# Side-chain swaps in a minibinder against a lipoyl-binding domain-containing protein

The target is a lipoyl-binding domain-containing protein from Actinomycetota.

Target sequence: MAEAIIMPELGQTVSGGTITTWLVPVGGTIELGDPLLVVETDKTELEVESVAEGTVLRHCFPEGTEVESGTVIAYIGEDGEEVPTS

Starting binder sequence: MNRREFIRYLQFGAYARAIVRLYQRIRRGGASRRLLQRLRRLFRRYPQSREYLRIVADENGIDYDELIRVARQ

Backbone model:
Amino acid sequence: MAEAIIMPELGQTVSGGTITTWLVPVGGTIELGDPLLVVETDKTELEVESVAEGTVLRHCFPEGTEVESGTVIAYIGEDGEEVPTS
Amino acid sequence: MNRREFIRYLQFGAYARAIVRLYQRIRRGGASRRLLQRLRRLFRRYPQSREYLRIVADENGIDYDELIRVARQ
Repeated sequence: MAEAIIMPELGQTVSGGTITTWLVPVGGTIELGDPLLVVETDKTELEVESVAEGTVLRHCFPEGTEVESGTVIAYIGEDGEEVPTS
Repeated sequence: MNRREFIRYLQFGAYARAIVRLYQRIRRGGASRRLLQRLRRLFRRYPQSREYLRIVADENGIDYDELIRVARQ
């Protein structure tokens, strides 16, 4: 089953961030701890590391989207694995 | 448990498991610059959740003090 990646908690007063860059494309491979995306907040811009490894199956939101912490933003798993629609 | 607390719980658990898996690779195949960088990136995001990391390390038979020593370099 594909692993859901969520927008992490980015700070005490920050409820989410804007996805500025997807660093690994759909179909690309990623290892644990590799940067997956860049997120911008009011305070800073930071790379968010993946806690899963395998193939990036889906980016749930395009670059430029503001996303709340806790929202699923990507799925990682085996190539060809089914990804939930939401 | 409220939604925000649940999200944090999931994230702390996920990061702890990923850190332990990276440490296990270092133990099995030796440290590389890339493995250490990845371990430290995840650990830096978790300084306040060390108790979660201790639990996961214990579950996997890993010396928590040694793990922390490697992660802080």

All structures and outcomes described here are model predictions, and none comes from an experiment.

## R41E

The first swap replaces R41, in the binder's second helix, with glutamate. The arginine rests against target E49.

This is predicted to be strongly deleterious, and the starting design is kept. The variant cannot be placed reliably on the target, so its contacts are unknown. A likely cause is repulsion between the new carboxylate and target E49.

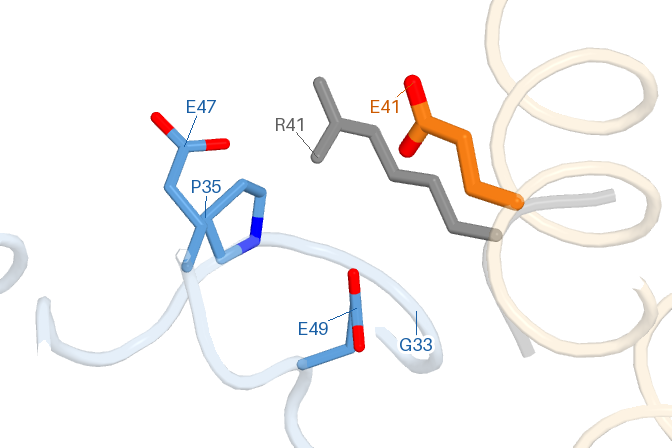
R41E, with the variant laid onto the earlier design's pose, showing the old side chain in gray, the new one in orange and target G33, P35, E47 and E49 in blue. The close-ups each come from a single predicted structure, whose polar contacts are dashed; the discussion ignores those that don't recur across predictions.

## R21D

In the binder's first helix, R21 lies against target L32 and is changed to aspartate.

The swap is predicted to be deleterious and is dropped. D21 still touches target L32, and the binder even gains contacts elsewhere, so the contacts do not explain the result. Negative charge may simply be unwelcome near target E53.

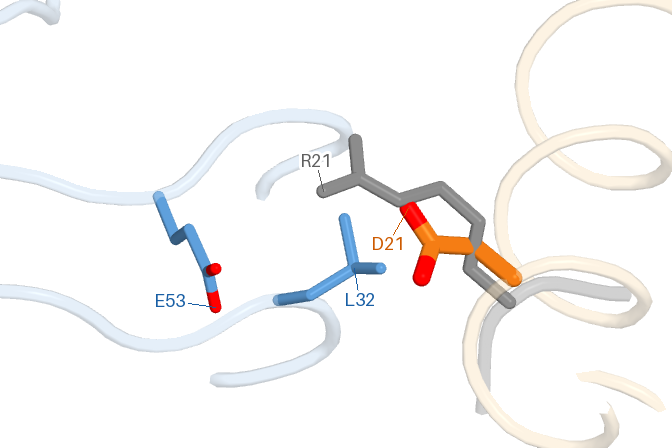
R21D beside target L32 and E53.

## R38K, R45K and S49A

Two arginines in the binder's second helix become lysines. R38 touches target E31 and G33 and forms salt bridges with E31 and D34, while R45 pairs with target E49 and hydrogen-bonds to the E47 backbone. Binder S49, in the third helix and without a lasting target contact, becomes alanine.

Together the swaps are predicted to be beneficial, and all three are carried forward. K38 keeps the salt bridges and adds a hydrogen bond to the backbone of target L32. K45 preserves the arginine's interactions and also lies along target E49. Elsewhere, binder Y15 gains a bond to the backbone of target E49, and binder R34 pairs with target E31, although some packing is lost. Lysine may fit these acidic sites better, but this variant cannot assign credit to any one swap.

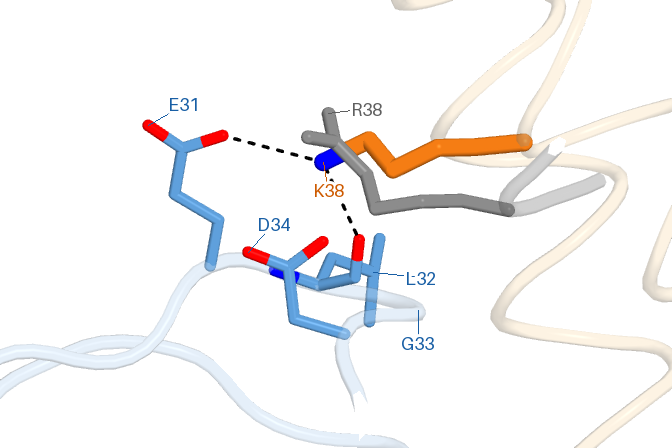
R38K among target E31, L32, G33 and D34.

## Q11N

Binder Q11, in the first helix, touches target P8 and hydrogen-bonds to the E9 backbone. Asparagine offers the same amide on a shorter side chain.

The predicted effect is neutral, so Q11 stays. N11 reproduces the glutamine's contacts, which suggests that the amide's exact reach matters little.

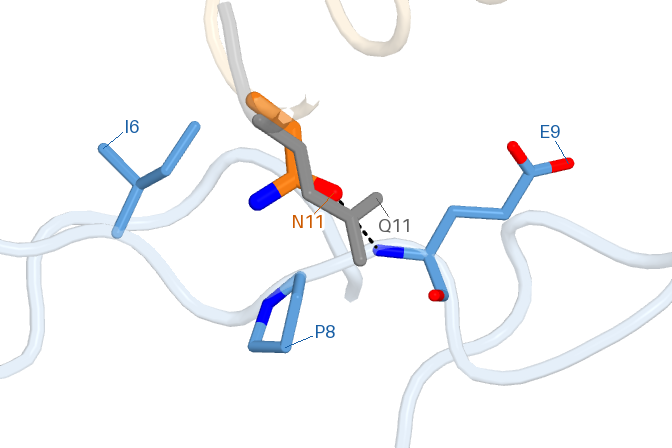
Q11N with target I6, P8 and E9.

## A14P, I26A and Y46R

In the binder's first helix, A14 touches target V51 and becomes proline, while I26, which makes no persistent target contact, becomes alanine. Binder Y46, a loop residue hydrogen-bonded to target E49, becomes arginine.

This combination is predicted to be neutral and is not retained. P14 still meets target V51, A26 remains out of contact, and R46 leans on target P8 in place of the bond to E49. Proline usually strains a helix, so either it is tolerated here or the other swaps offset its cost.

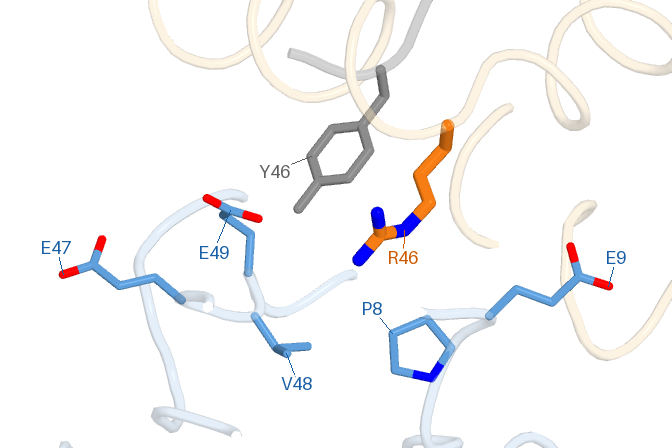
Y46R near target P8, E9, E47, V48 and E49.

## A14M, R34Y and K45H

Binder A14, against target V51, now becomes methionine. In the second helix, tyrosine replaces R34, which forms salt bridges with target E31 and D34, and histidine replaces K45, which engages target E49 and the E47 backbone.

The variant is predicted to be deleterious, leaving the best design so far unchanged. M14 reaches target I6 as well as V51, but Y34 only grazes target E31, and H45 makes just a hydrogen bond to target E49. The lost salt bridges probably outweigh the added nonpolar contact, though the effects cannot be separated.

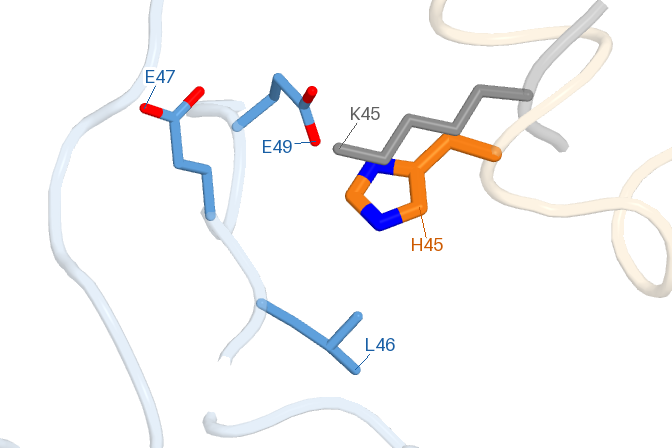
K45H alongside target L46, E47 and E49.

## Q11I

Isoleucine replaces binder Q11, removing the first-helix amide that sits against target P8 and bonds to the E9 backbone.

The swap is predicted to be strongly beneficial, and this variant becomes the best design so far. I11 gives up the hydrogen bond and nestles against target I6 and P8. Binder F12 now touches target E9 and binder Y46 bonds to the backbone of target E49, while binder R3 and R4 lose contacts. A compact hydrophobic side chain plausibly suits this nonpolar patch better than an amide, which is costly to remove from water.

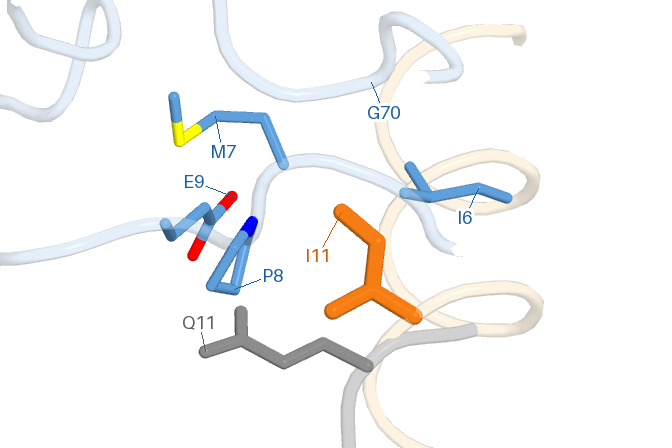
Q11I with target I6, M7, P8, E9 and G70.

## A14P, K45V and Y46R

Proline again replaces binder A14, next to target V51. Valine replaces binder K45, the partner of target E47 and E49. Arginine replaces binder Y46, which now touches target P8 and bonds to both the side chain and backbone of target E49.

A strongly deleterious effect is predicted, and the swaps are discarded. P14 keeps its contact and R46 forms a salt bridge with target E49, but V45 hardly reaches that glutamate. Binder I11 also parts from target I6, and binder Y15 loses its backbone bond. Because A14P and Y46R appeared in a neutral variant, suspicion falls on K45V, although the surrounding sequence differs.

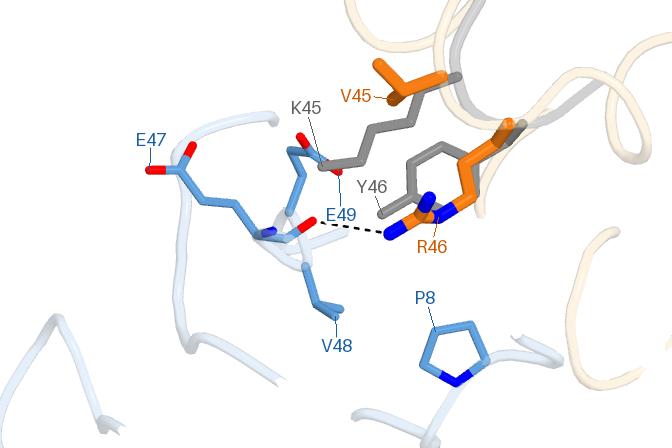
Y46R and K45V near target P8, E47, V48 and E49.

## K38R

This swap restores arginine at position 38 of the binder's second helix. K38 pairs with target E31 and D34, touches G33 and bonds to the L32 backbone.

The reversion is predicted to be deleterious, so lysine stays. R38 keeps the salt bridges but lacks the backbone bond. With charge unchanged, the likely difference is geometry: lysine's small ammonium group may reach the acids and the backbone together more easily than a broad guanidinium group can.

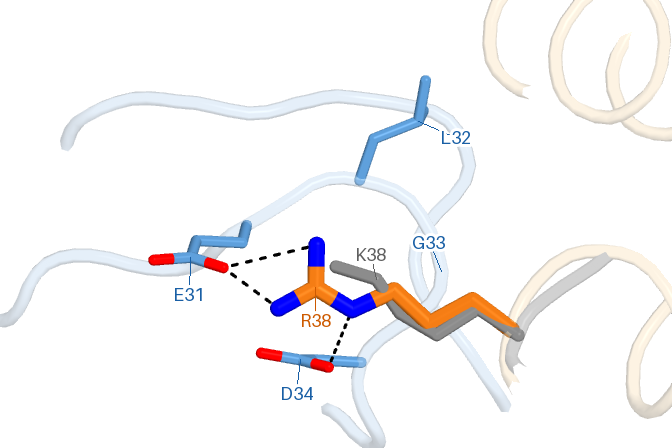
K38R among target E31, L32, G33 and D34.

## K45I

At the end of the binder's second helix, K45 lies along target E49, pairs with its charge and bonds to the E47 backbone. Here it alone is changed, to isoleucine.

The change is predicted to be strongly deleterious and is not kept. I45 only brushes target E49, and binder Y46 loses its bond to that residue's backbone. As the histidine and valine variants also suggest, this site seems to need a long, positively charged side chain.

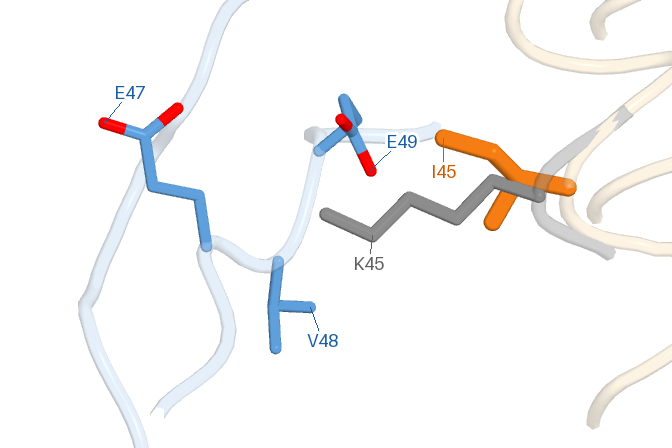
K45I beside target E47, V48 and E49.

## I11F, R21S and R41K

Binder I11, against target I6 and P8, becomes phenylalanine. Binder R21, which touches target L32 and now pairs with E53, becomes serine. Binder R41, now in a salt bridge with target E49, becomes lysine.

In combination these are predicted to be strongly deleterious, and none is adopted. F11 and K41 keep their predecessors' partners, whereas S21 loses the salt bridge and scarcely meets target L32. Binder R8 and F12 also disengage from target E9. Either the bulky ring or the shortening at position 21 could be responsible, and a cost from K41 is not excluded.

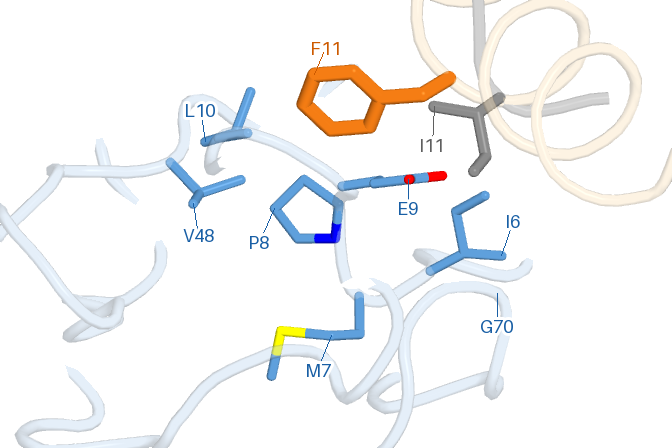
I11F with target I6, M7, P8, E9, L10, V48 and G70.

## Y15L

Leucine replaces binder Y15, a first-helix residue that rests on target V51 and hydrogen-bonds to the E49 backbone.

The predicted effect is deleterious, and tyrosine is retained. L15 still touches target V51 but has no hydroxyl to make the bond, and binder A14, A18 and Y46 also lose contacts. Tyrosine may therefore help hold the neighboring interface in position.

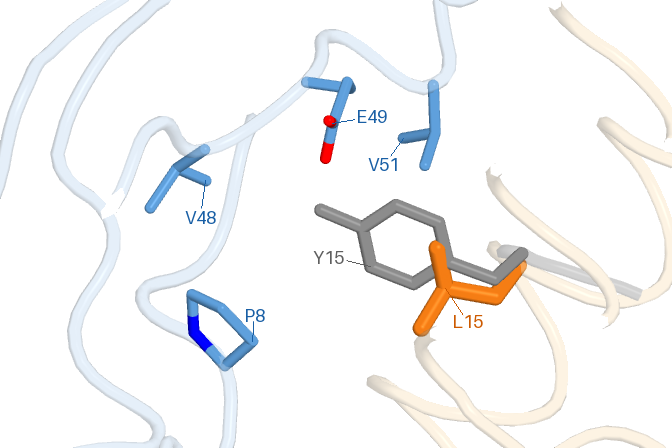
Y15L near target P8, V48, E49 and V51.

## R8K

Binder R8, early in the first helix, forms a salt bridge with target E9 and is swapped for lysine.

This is predicted to be neutral, and R8 remains. K8 makes only marginal contact with target E9, suggesting that the salt bridge contributes little, at least while a positive charge stays nearby.

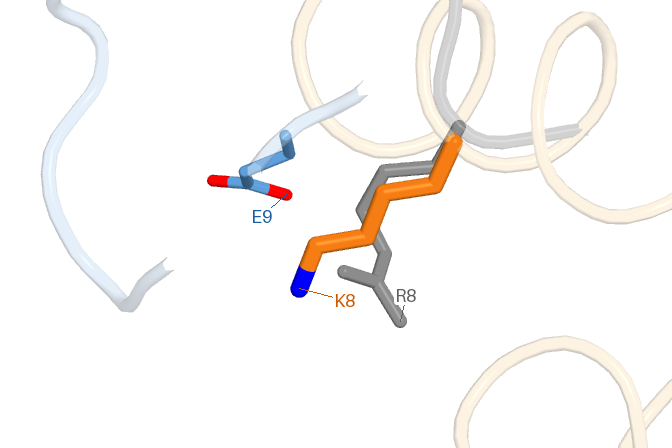
R8K beside target E9.

## N2S

Serine replaces N2, which sits in the binder's N-terminal loop and has no stable contact with the target.

A neutral outcome is predicted, and the swap is not carried forward. S2 likewise stays clear of the target, which probably explains the lack of effect.

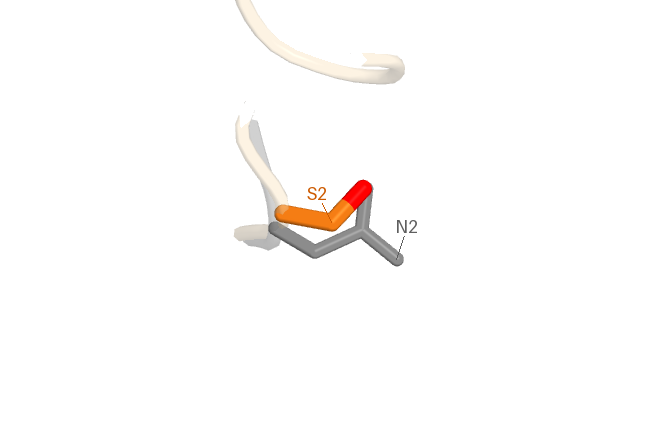
N2S, with no target residue close enough to be drawn.

## L22A

Binder L22, late in the first helix, lies against target L32 and is shortened to alanine.

The swap is predicted to be strongly deleterious, so leucine stays. A22 hardly reaches target L32. Binder A18 also loses that contact, I11 separates from target I6, and Y46 loses its bond to the target backbone. The leucine pair appears to be a hydrophobic anchor that helps seat the whole helix.

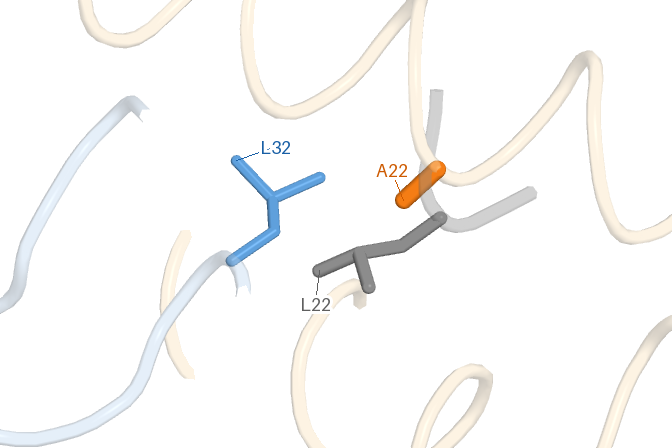
L22A beside target L32.

## F12Y

In the binder's first helix, F12 rests against target E9. Tyrosine adds a hydroxyl to its ring.

The addition is predicted to be beneficial and joins the best design so far. Y12 keeps the packing and hydrogen-bonds to the backbone of target E9. Since no other contact changes, this bond is the likely source of the gain.

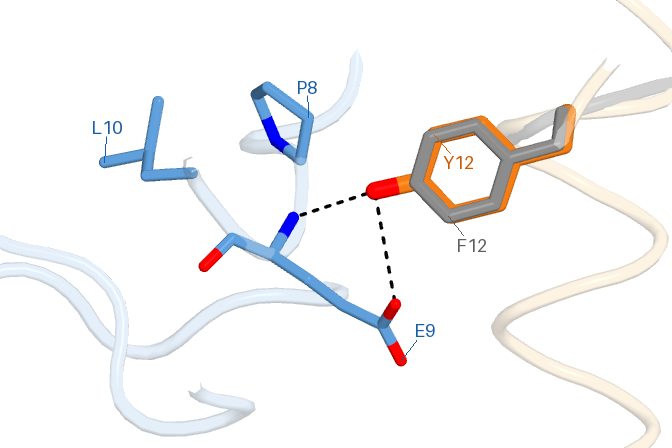
F12Y with target P8, E9 and L10.

## I11F

Phenylalanine again replaces binder I11, the first-helix residue against target I6 and P8, this time as the only swap.

It is predicted to be strongly deleterious, and isoleucine is kept. F11 touches the same residues, but binder Y12 loses its hold on target E9, and binder R21 its salt bridge with target E53. The ring probably takes up too much room and shifts the helix, so size seems to matter here as well as hydrophobicity.

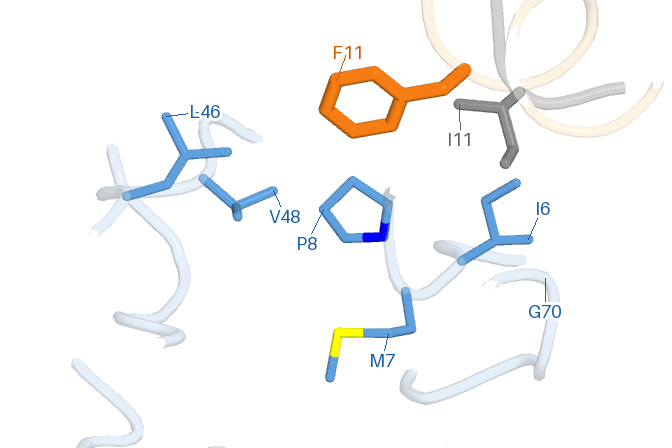
I11F with target I6, M7, P8, L46, V48 and G70.

## The design with Q11I, F12Y, R38K, R45K and S49A

The best design overall carries these five swaps. Together they are predicted to be strongly beneficial relative to the start, and the interface is modelled with confidence.

Final binder sequence: MNRREFIRYLIYGAYARAIVRLYQRIRRGGASRRLLQKLRRLFRKYPQAREYLRIVADENGIDYDELIRVARQ

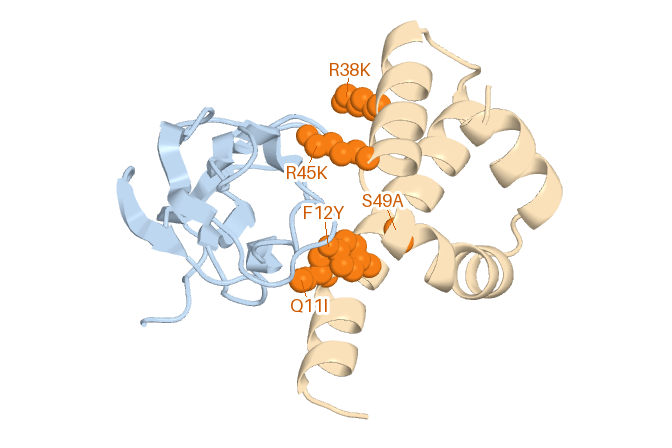
The whole final complex, with the target in pale blue, the binder in pale orange and the side chains that differ from the start as orange spheres.

## What the target wants from a binder

Along the binder's first helix, the predictions favor nonpolar side chains of suitable size: isoleucine at position 11 against target I6 and P8, and leucine at 22 against target L32. They also favor tyrosines at 12 and 15, which combine packing with hydrogen bonds to the target backbone at E9 and E49, respectively.

Opposite the target's acidic residues, the predictions favor long, positive side chains. Binder K38, preferred over arginine, engages target E31, D34 and the L32 backbone. Binder R41 and K45 pair with target E49, and binder R21 with target E53. Binder R34 and Y46 extend this polar network, although neither is tested alone.

The predictions disfavor acidic residues at binder positions 21 and 41, uncharged branched residues at 45, an amide or a bulky ring at 11, leucine at 15 and alanine at 22. Conservative swaps at binder positions 2 and 8 are expected to make little difference.